A proline near the start of a short helix is the landmark of this site on deoxycytidylate deaminase from Spiroplasma. Its nonpolar ring sits between a loop of mostly polar residues and a helical face that presents isoleucine, alanine and lysine. The binder is a 71-residue minibinder. All structures and outcomes here come from a prediction model, and none has been measured in an experiment.

Target sequence: MTKHRDDFISWDEYFMAIAELNAMRSKDPQTQVGCVVVNNLNKIISSGYNGFPRGISNDDYPWERNSSDEFQNKYPYIVHAEMNAIVSSRDDLSGCDIYTTLFPCHQCTKVIIQAGIRHVYFGSNKYDGTPDNIAAKKMLTDVNITFSQKPPIKVKLIKNL

Starting binder: SPFRETEDDLRRELRRLARRGASKSELVDVIMEYSRRRFRLSDREVAEYRQDSLRRDDNWLEDFIEGRMPY

Computed backbone of the complex, before any changes:
Amino acid sequence: MTKHRDDFISWDEYFMAIAELNAMRSKDPQTQVGCVVVNNLNKIISSGYNGFPRGISNDDYPWERNSSDEFQNKYPYIVHAEMNAIVSSRDDLSGCDIYTTLFPCHQCTKVIIQAGIRHVYFGSNKYDGTPDNIAAKKMLTDVNITFSQKPPIKVKLIKNL
Amino acid sequence: SPFRETEDDLRRELRRLARRGASKSELVDVIMEYSRRRFRLSDREVAEYRQDSLRRDDNWLEDFIEGRMPY
């Protein structure tokens, strides 16, 4: 009797890899973030990556982060991957999980909570310990939304030649 | 509020301490004390978040001190 192969990737590996692939769409020169929202049947319901709002020219808005003028930096204008995934969904996200390449900021955490997402899986904890990160973790903990780090997945596109 | 520190106040203090040669753990402790007061963290929460902060590479701290957000 032929048995199935044992070296297939797990669901967690699969969803983290898709999140990493989504991050490769980001035009942000410093930080590229991607995410997927998954239901309890392991269906990807929505995905997102960080960028400027829909309809805005990426050439007309700043990608800088070091200007002393805050409105000459990207931060007032950028939309995070989690926000993009949640806002663009036509489906109810209650009870879903989110897989994201970087722990969500406190603003995206509010949206994750309001969407009814129950579990946050993240790749990078790069900014753990900042006040923003602590605010996000406190909100998730207070509403009993779990969060756990998943092993990093690197995605490589091998193009012709 | 006259009893609240802003995040800019925190950054100025961290920058001052870094110029004096404070270690990563000393700078993290300043951030943890700010966060304890602001978020009313328990001792357990502070210990956990402190450990998480210390496991990371050092460039996040420089980015935070200089006001560079990750995204």
């Amino acid at each position: 009797m032929t048995k199935h192969r044992d070296d297939f990737i797990s669901w967690d590996e699969y969803f983290m890899a898709i999140a990493e692939l989504n991050a490769m769409r980001s035009k942000d020169p410093q930080t590229q973030v991607g995410c997927v929202v998954v239901n309890n049947l392991n269906k990807i319901i929505s995905s997102g990556y960080n960028g400027f709002p829909r309809g805005i020219s990426n050439d007309d808005y700043p990608w800088e982060r070091n200007s002393s003028d805050e409105f000459q930096n990207k931060y007032p204008y950028i939309v995070h991957a989690e926000m993009n995934a949640i806002v663009s969904s036509r489906d109810d996200l209650s009870g879903c999980d989110i897989y994201t390449t970087l722990f969500p900021c406190h603003q995206c955490t509010k949206v994750i909570i309001q969407a009814g997402i129950r579990h946050v899986y993240f790749g990078s904890n790069k900014y753990d310990g900042t006040p923003d990160n602590i605010a996000a973790k406190k909100m998730l903990t207070d509403v009993n939304i779990t969060f756990s780090q998943k092993p990093p997945i690197k995605v490589k596109l091998i193009k012709n030649l | 509020s006259p009893f609240r520190e802003t995040e800019d106040d925190l950054r100025r203090e961290l920058r001052r301490l870094a110029r004096r040669g404070a270690s990563k753990s000393e700078l993290v402790d300043v951030i943890m004390e700010y966060s304890r007061r602001r978020f009313r963290l328990s001792d357990r929460e502070v210990a956990e978040y402190r450990q998480d902060s210390l496991r990371r590479d050092d460039n996040w701290l420089e980015d935070f001190i200089e006001g560079r957000m990750p995204y």

At the start, the binder's I31, Y34, F39 and F64 gather around that proline, the target's P131, while its M32, S35, F39, L41 and Y49 touch the target's I134. The binder's R56 and W60 lie along the target loop from N125 to T130, and its tail reaches the target's Y75. Every change is made in the binder, and each mutant is built on and compared with the working design, the best one so far.

## Methionine 69 to phenylalanine

What does M69F do in the binder's tail? Predicted binding is unchanged, and the starting sequence remains the working design. Like methionine, phenylalanine rests against the target's Y75 and hydrogen-bonds to it through the backbone. Elsewhere, the binder's S53 loses a hydrogen bond to the target's D128, and its Y71 leaves the target's T31, at no evident cost.

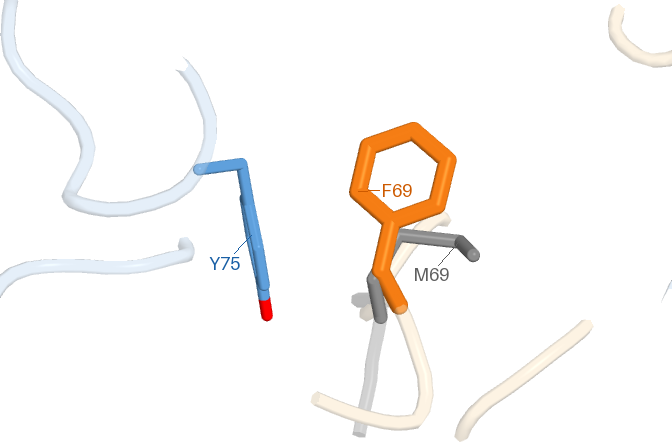
M69F beside the target's Y75, with the old side chain in gray, the new one in orange and target residues in blue. These views use one predicted model apiece and draw its polar contacts as dashes; the text follows the consensus of the predictions, so the two can differ.

## Methionine 69 to tryptophan

How does a larger ring, M69W, fare in the same place? Computed binding stays level, and the change is not kept. Tryptophan gives up the target's Y75 and settles against its Y127, T130 and D132. The tail seems able to place a bulky side chain in more than one way.

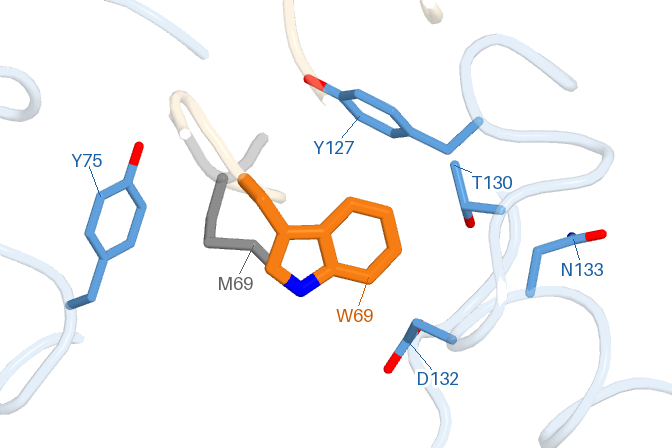
M69W with the target's Y75, Y127, T130, D132 and N133.

## Positions 39 and 70

What follows when F39K is paired with P70A? Predicted binding is reduced, so both are dropped. In the working design, F39 covers the target's P131, I134 and A135, while P70 touches the target's Y127 and makes a backbone hydrogen bond to its T31. The model cannot place the mutant reliably, leaving no new contacts to interpret. A charge on a nonpolar patch could be costly, as could a looser tail, and the pair does not separate the two.

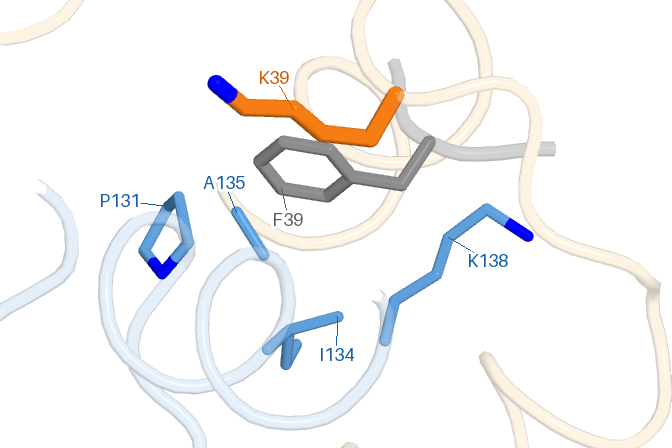
F39K with the target's P131, I134, A135 and K138.

## Positions 56 and 69

What happens when R56G joins M69F? Predicted binding is improved, and this mutant becomes the working design. R56 had lain along the target's N125, K126 and D128, hydrogen-bonding to their backbone, whereas glycine makes no lasting contact. The binder's W60 gains a hydrogen bond to the backbone of the target's D128. F69 holds the target's Y75 as methionine did, though the binder's Y71 loses its bond to the target's H80.

Since M69F alone was neutral, the gain probably comes from R56G or from the combination. A flexible glycine may let W60 settle more closely against the target loop.

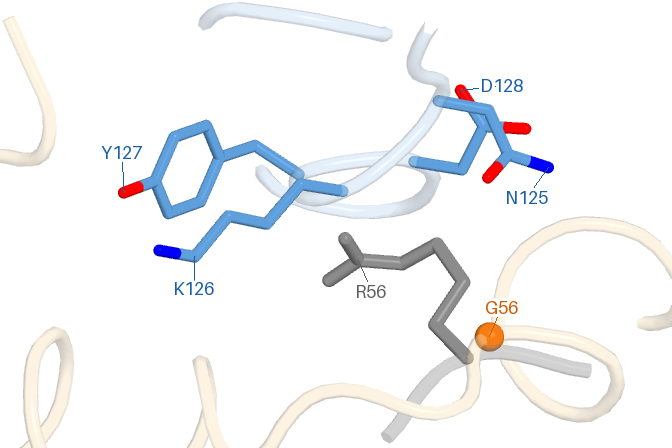
R56G beside the target's N125, K126, Y127 and D128.

## Aspartate 58

What is the effect of D58Q, in the same binder loop? Computed binding goes up, and the change is carried forward. Aspartate touched the target's K126, but glutamine has no steady partner, and the binder's D52 also eases away from the target's D128. Less crowding between those two aspartates might help, although the contacts offer no firm explanation.

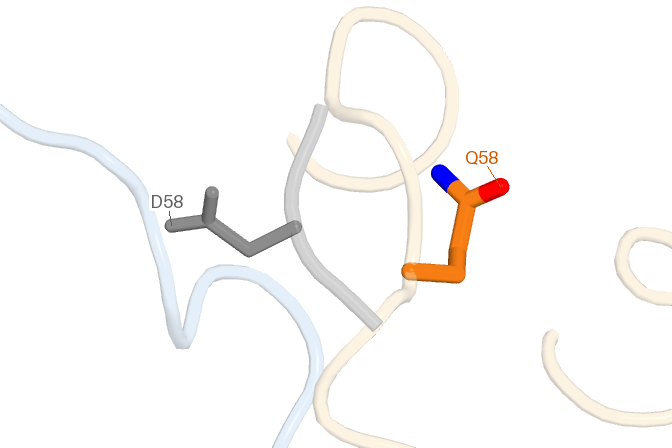
D58Q, with the old binder laid onto the new pose and no target residue near enough to draw.

## Arginine 40

Does R40F, in the loop after the binder's second helix, make a difference? Predicted binding is unchanged, so arginine stays. Either side chain only grazes the target's K138, which suggests a position too peripheral for charge or shape to matter much. Farther off, the binder's Y71 gains a backbone hydrogen bond to the target's K74.

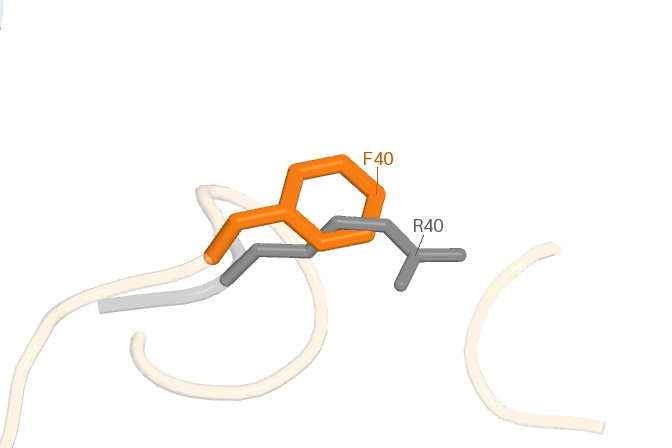
R40F, with no target residue close enough to be shown.

## Positions 68 and 70

How do R68E and P70E together affect the design? The mutant is less likely to bind, by the model, and is set aside. R68 rested on the target's N66, while E68 only brushes N66 and R65. E70 keeps proline's contact with the target's Y127 and adds a backbone hydrogen bond there, but brings a negative charge near the target's D132. Either that repulsion or the lost arginine contact could be responsible.

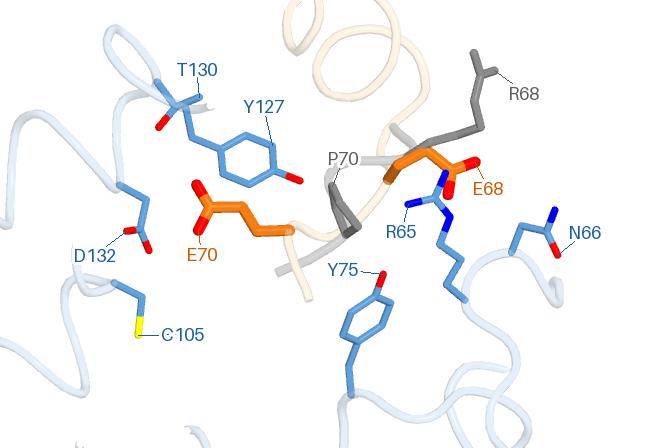
R68E and P70E with target residues including R65, N66, Y127 and D132.

## Positions 40 and 60

What comes of combining R40W with W60Q? Computed binding goes down sharply, and neither is kept. W40 gains a backbone hydrogen bond to the target's K138. W60 had spread across the target's Y127, D128, G129 and T130 and bonded to the D128 backbone, but glutamine reaches only K126 and Y127. Position 40 has already tolerated an aromatic ring, so losing the broad face of W60 is the likelier cause, though it is not tested alone.

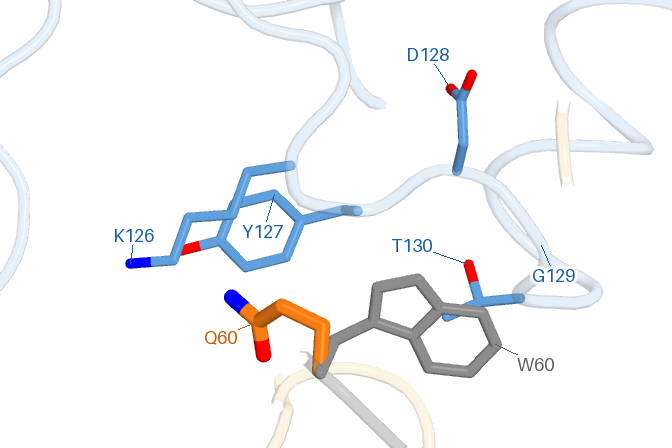
W60Q against the target loop from K126 to T130.

## Phenylalanine 64

What does F64H do in the binder's fourth helix? Predicted binding is greatly reduced, and phenylalanine is retained. Both rings touch the target's P131, so the difference presumably lies in their chemistry. Histidine is smaller and more polar, and burying its nitrogens against a proline would cost them their hydrogen bonds to water.

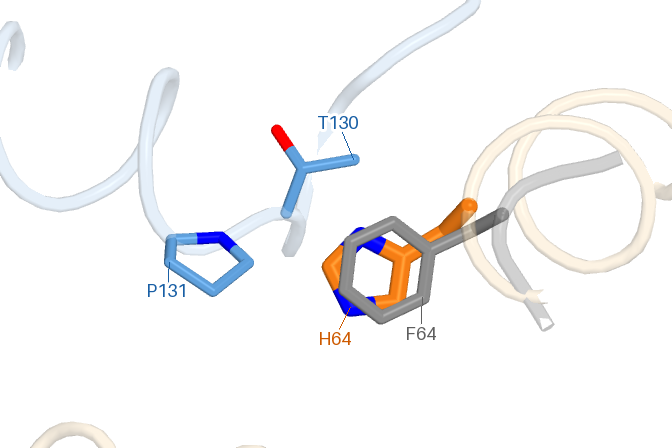
F64H beside the target's T130 and P131.

## Positions 10 and 60

How does the design respond to L10F with W60T? By the model it is far less likely to bind, and the pair is discarded. Position 10, in the binder's first helix, only skims the target's P131 with either residue. Threonine at 60 touches the target's Y127 and bonds to the K126 backbone, but gives up tryptophan's hold on D128 through T130. The binder's E7 also comes near the like-charged target D132. The lost coverage is a plausible cause, but L10F may contribute.

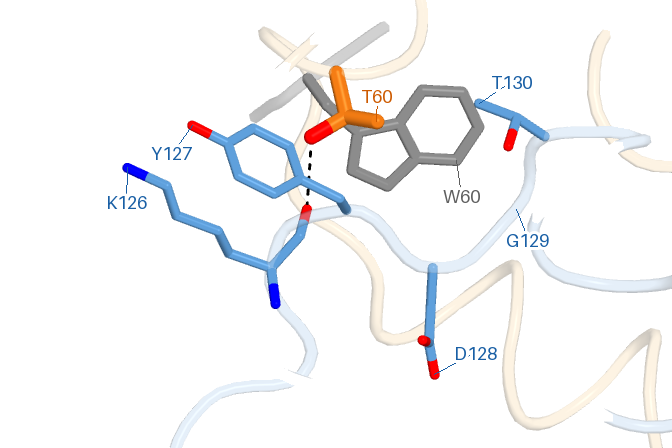
W60T with the target's K126, Y127, D128, G129 and T130.

## Positions 53 and 60

What about S53Y together with W60F? Computed binding falls steeply, and the working design stands. Both S53 and W60 hydrogen-bonded to the backbone of the target's D128, and the mutant has no dependable predicted placement. Phenylalanine lacks tryptophan's ring NH, and tyrosine needs far more room than serine, so either change might unsettle this spot.

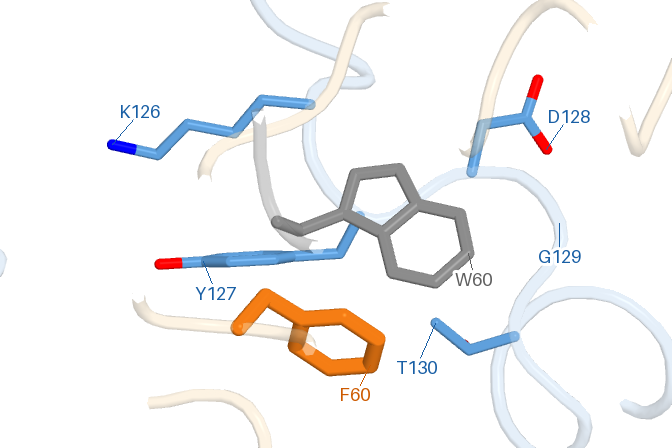
W60F alongside the target's K126 through T130.

## Leucine 10

What does L10F do by itself? Predicted binding is reduced by a wide margin, so leucine stays. Phenylalanine now makes fuller contact with the target's P131, which leucine hardly reached. That does not explain the loss, though the ring may crowd the binder residues already around the proline. It also means the earlier drop with L10F and W60T cannot simply be assigned to position 60.

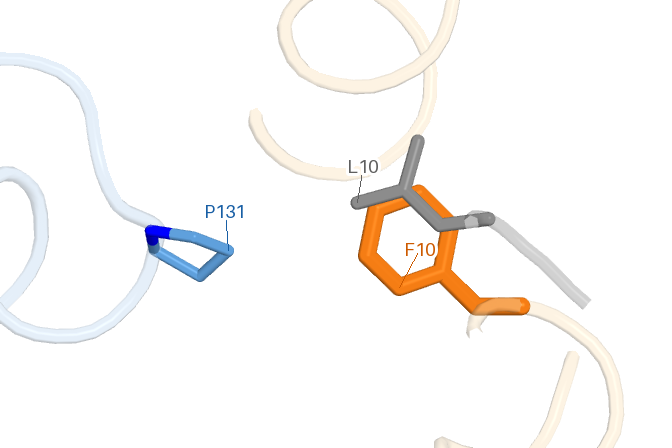
L10F next to the target's P131.

## Positions 31 and 45

What results from I31M plus E45R? Computed binding goes down, and both are left behind. Methionine shifts from isoleucine's partner, the target's P131, to its G129 and T130. E45 formed a salt bridge with the target's K138, despite lying near its D142, whereas arginine merely touches the target's T141. The binder's L41 also loses the target's K138, and its W60 slips from G129 toward K126. A new salt bridge from the binder's D63 to the target's K126 apparently does not compensate, and either change could be at fault.

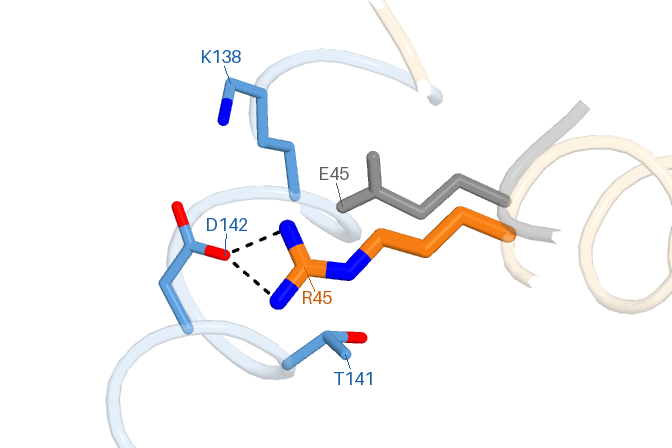
E45R with the target's K138, T141 and D142.

## Arginine 68

How does R68E fare alone? Predicted binding is reduced, and arginine is kept. Glutamate trades arginine's contact with the target's N66 for a salt bridge to its R65, and the binder's Y71 gains hydrogen bonds to the target's K74 and C105. These additions do not account for the result, although exposed salt bridges are often worth little. This change could be enough to explain the earlier loss alongside P70E.

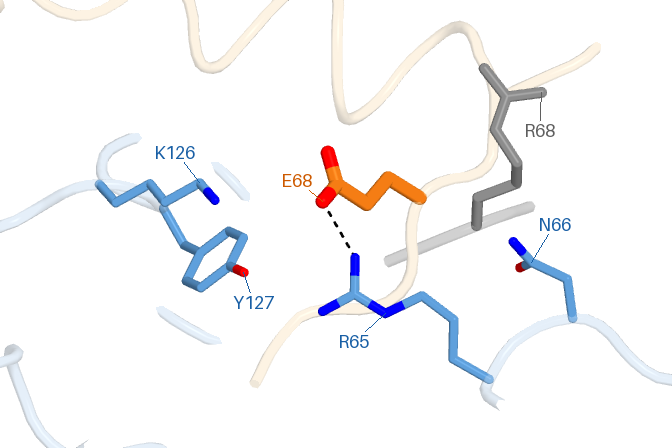
R68E with the target's R65, N66, K126 and Y127.

## Leucine 54

What does L54H do in the binder's third helix? Computed binding goes up markedly, and the mutant becomes the working design. Neither residue makes a sustained contact with the target, so the interface gives no explanation. An effect on the binder's own shape, just ahead of the loop that leads to W60, is one possibility.

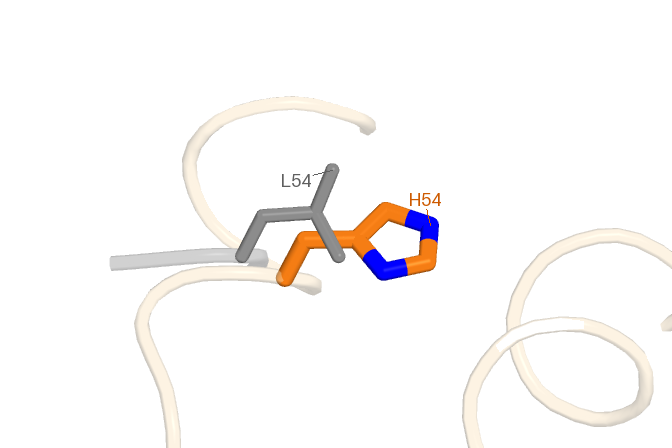
L54H, with no target residue within drawing range.

## Serine 35

What happens with S35V in the binder's second helix? The mutant is much less likely to bind, by the model, and serine remains. Serine touched the target's I134, and valine reaches both I134 and P131. However, the binder's F39 loses P131, its L41 loses I134, and its Y49 loses a hydrogen bond to the backbone of the target's K137. The branched side chain seems to wedge its neighbors away from the target.

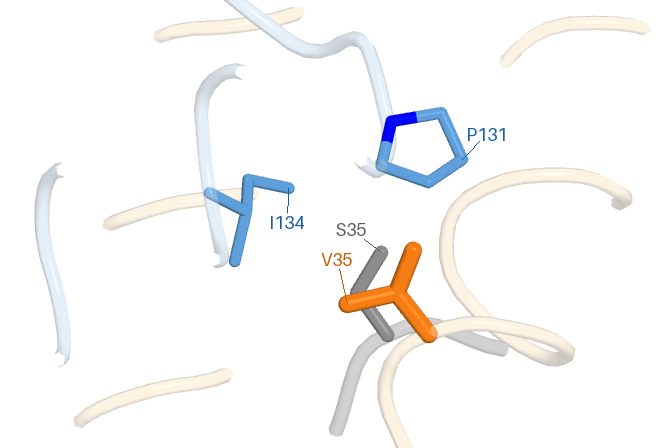
S35V beside the target's P131 and I134.

## Positions 66 and 70

What is the outcome of E66N with P70Y? Predicted binding is unchanged, and neither is adopted. Position 66 stays clear of the target in both designs. Tyrosine preserves proline's contact and backbone hydrogen bond with the target's Y127 and also reaches its T130. The backbone bond to the target's R65 passes from position 70 to the binder's Y71, while its R68 leaves the target's N66. The tail appears to swap one workable arrangement for another.

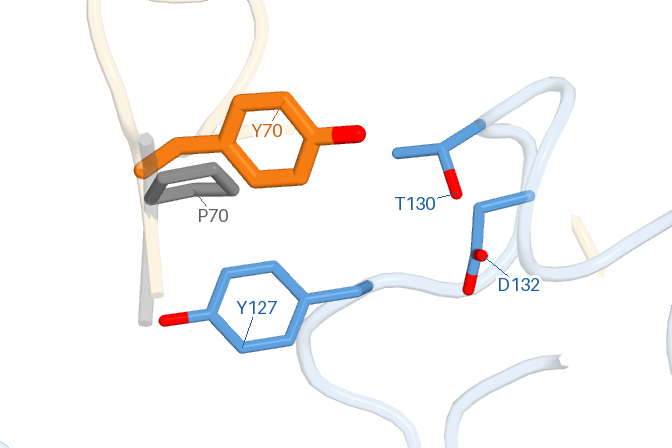
P70Y with the target's Y127, T130 and D132.

## What the target asks of a binder

The best design overall carries L54H, R56G, D58Q and M69F. Its predicted binding is greatly improved over the start, and the model is confident of its interface.

Final binder: SPFRETEDDLRRELRRLARRGASKSELVDVIMEYSRRRFRLSDREVAEYRQDSHRGDQNWLEDFIEGRFPY

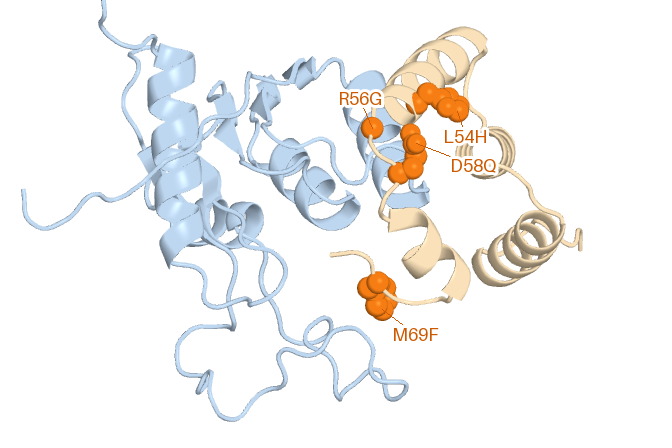
The final complex, with the target in pale blue, the binder in pale orange and the side chains that differ from the start as orange spheres.

The predictions favor a close, largely nonpolar fit around the target's P131 and I134, supplied by the binder's I31, M32, Y34, F39, L41 and F64. Position 64 prefers phenylalanine to the more polar histidine. Extra bulk is best avoided here, since serine at 35 and leucine at 10 both outperform larger replacements that touch more of the target.

Along the target's Y127 to T130, the predictions favor tryptophan at binder position 60, with its broad ring and hydrogen bond to the D128 backbone. Every mutant lacking it has much lower computed binding, although each carries a second change. In the final model, the binder's E45 and D52 pair with the target's K138 and K137, and its D63 with the target's R65. In the tail, position 68 does better with arginine than glutamate, while position 69 accepts methionine, phenylalanine or tryptophan.

Finally, the predictions favor histidine at binder position 54, glutamine at 58 and, in the company of F69, glycine at 56, none of which holds the target directly. They suggest preserving the fit around the target's proline and tuning the binder's nearby helix and loop, without assuming that an added contact means stronger predicted binding.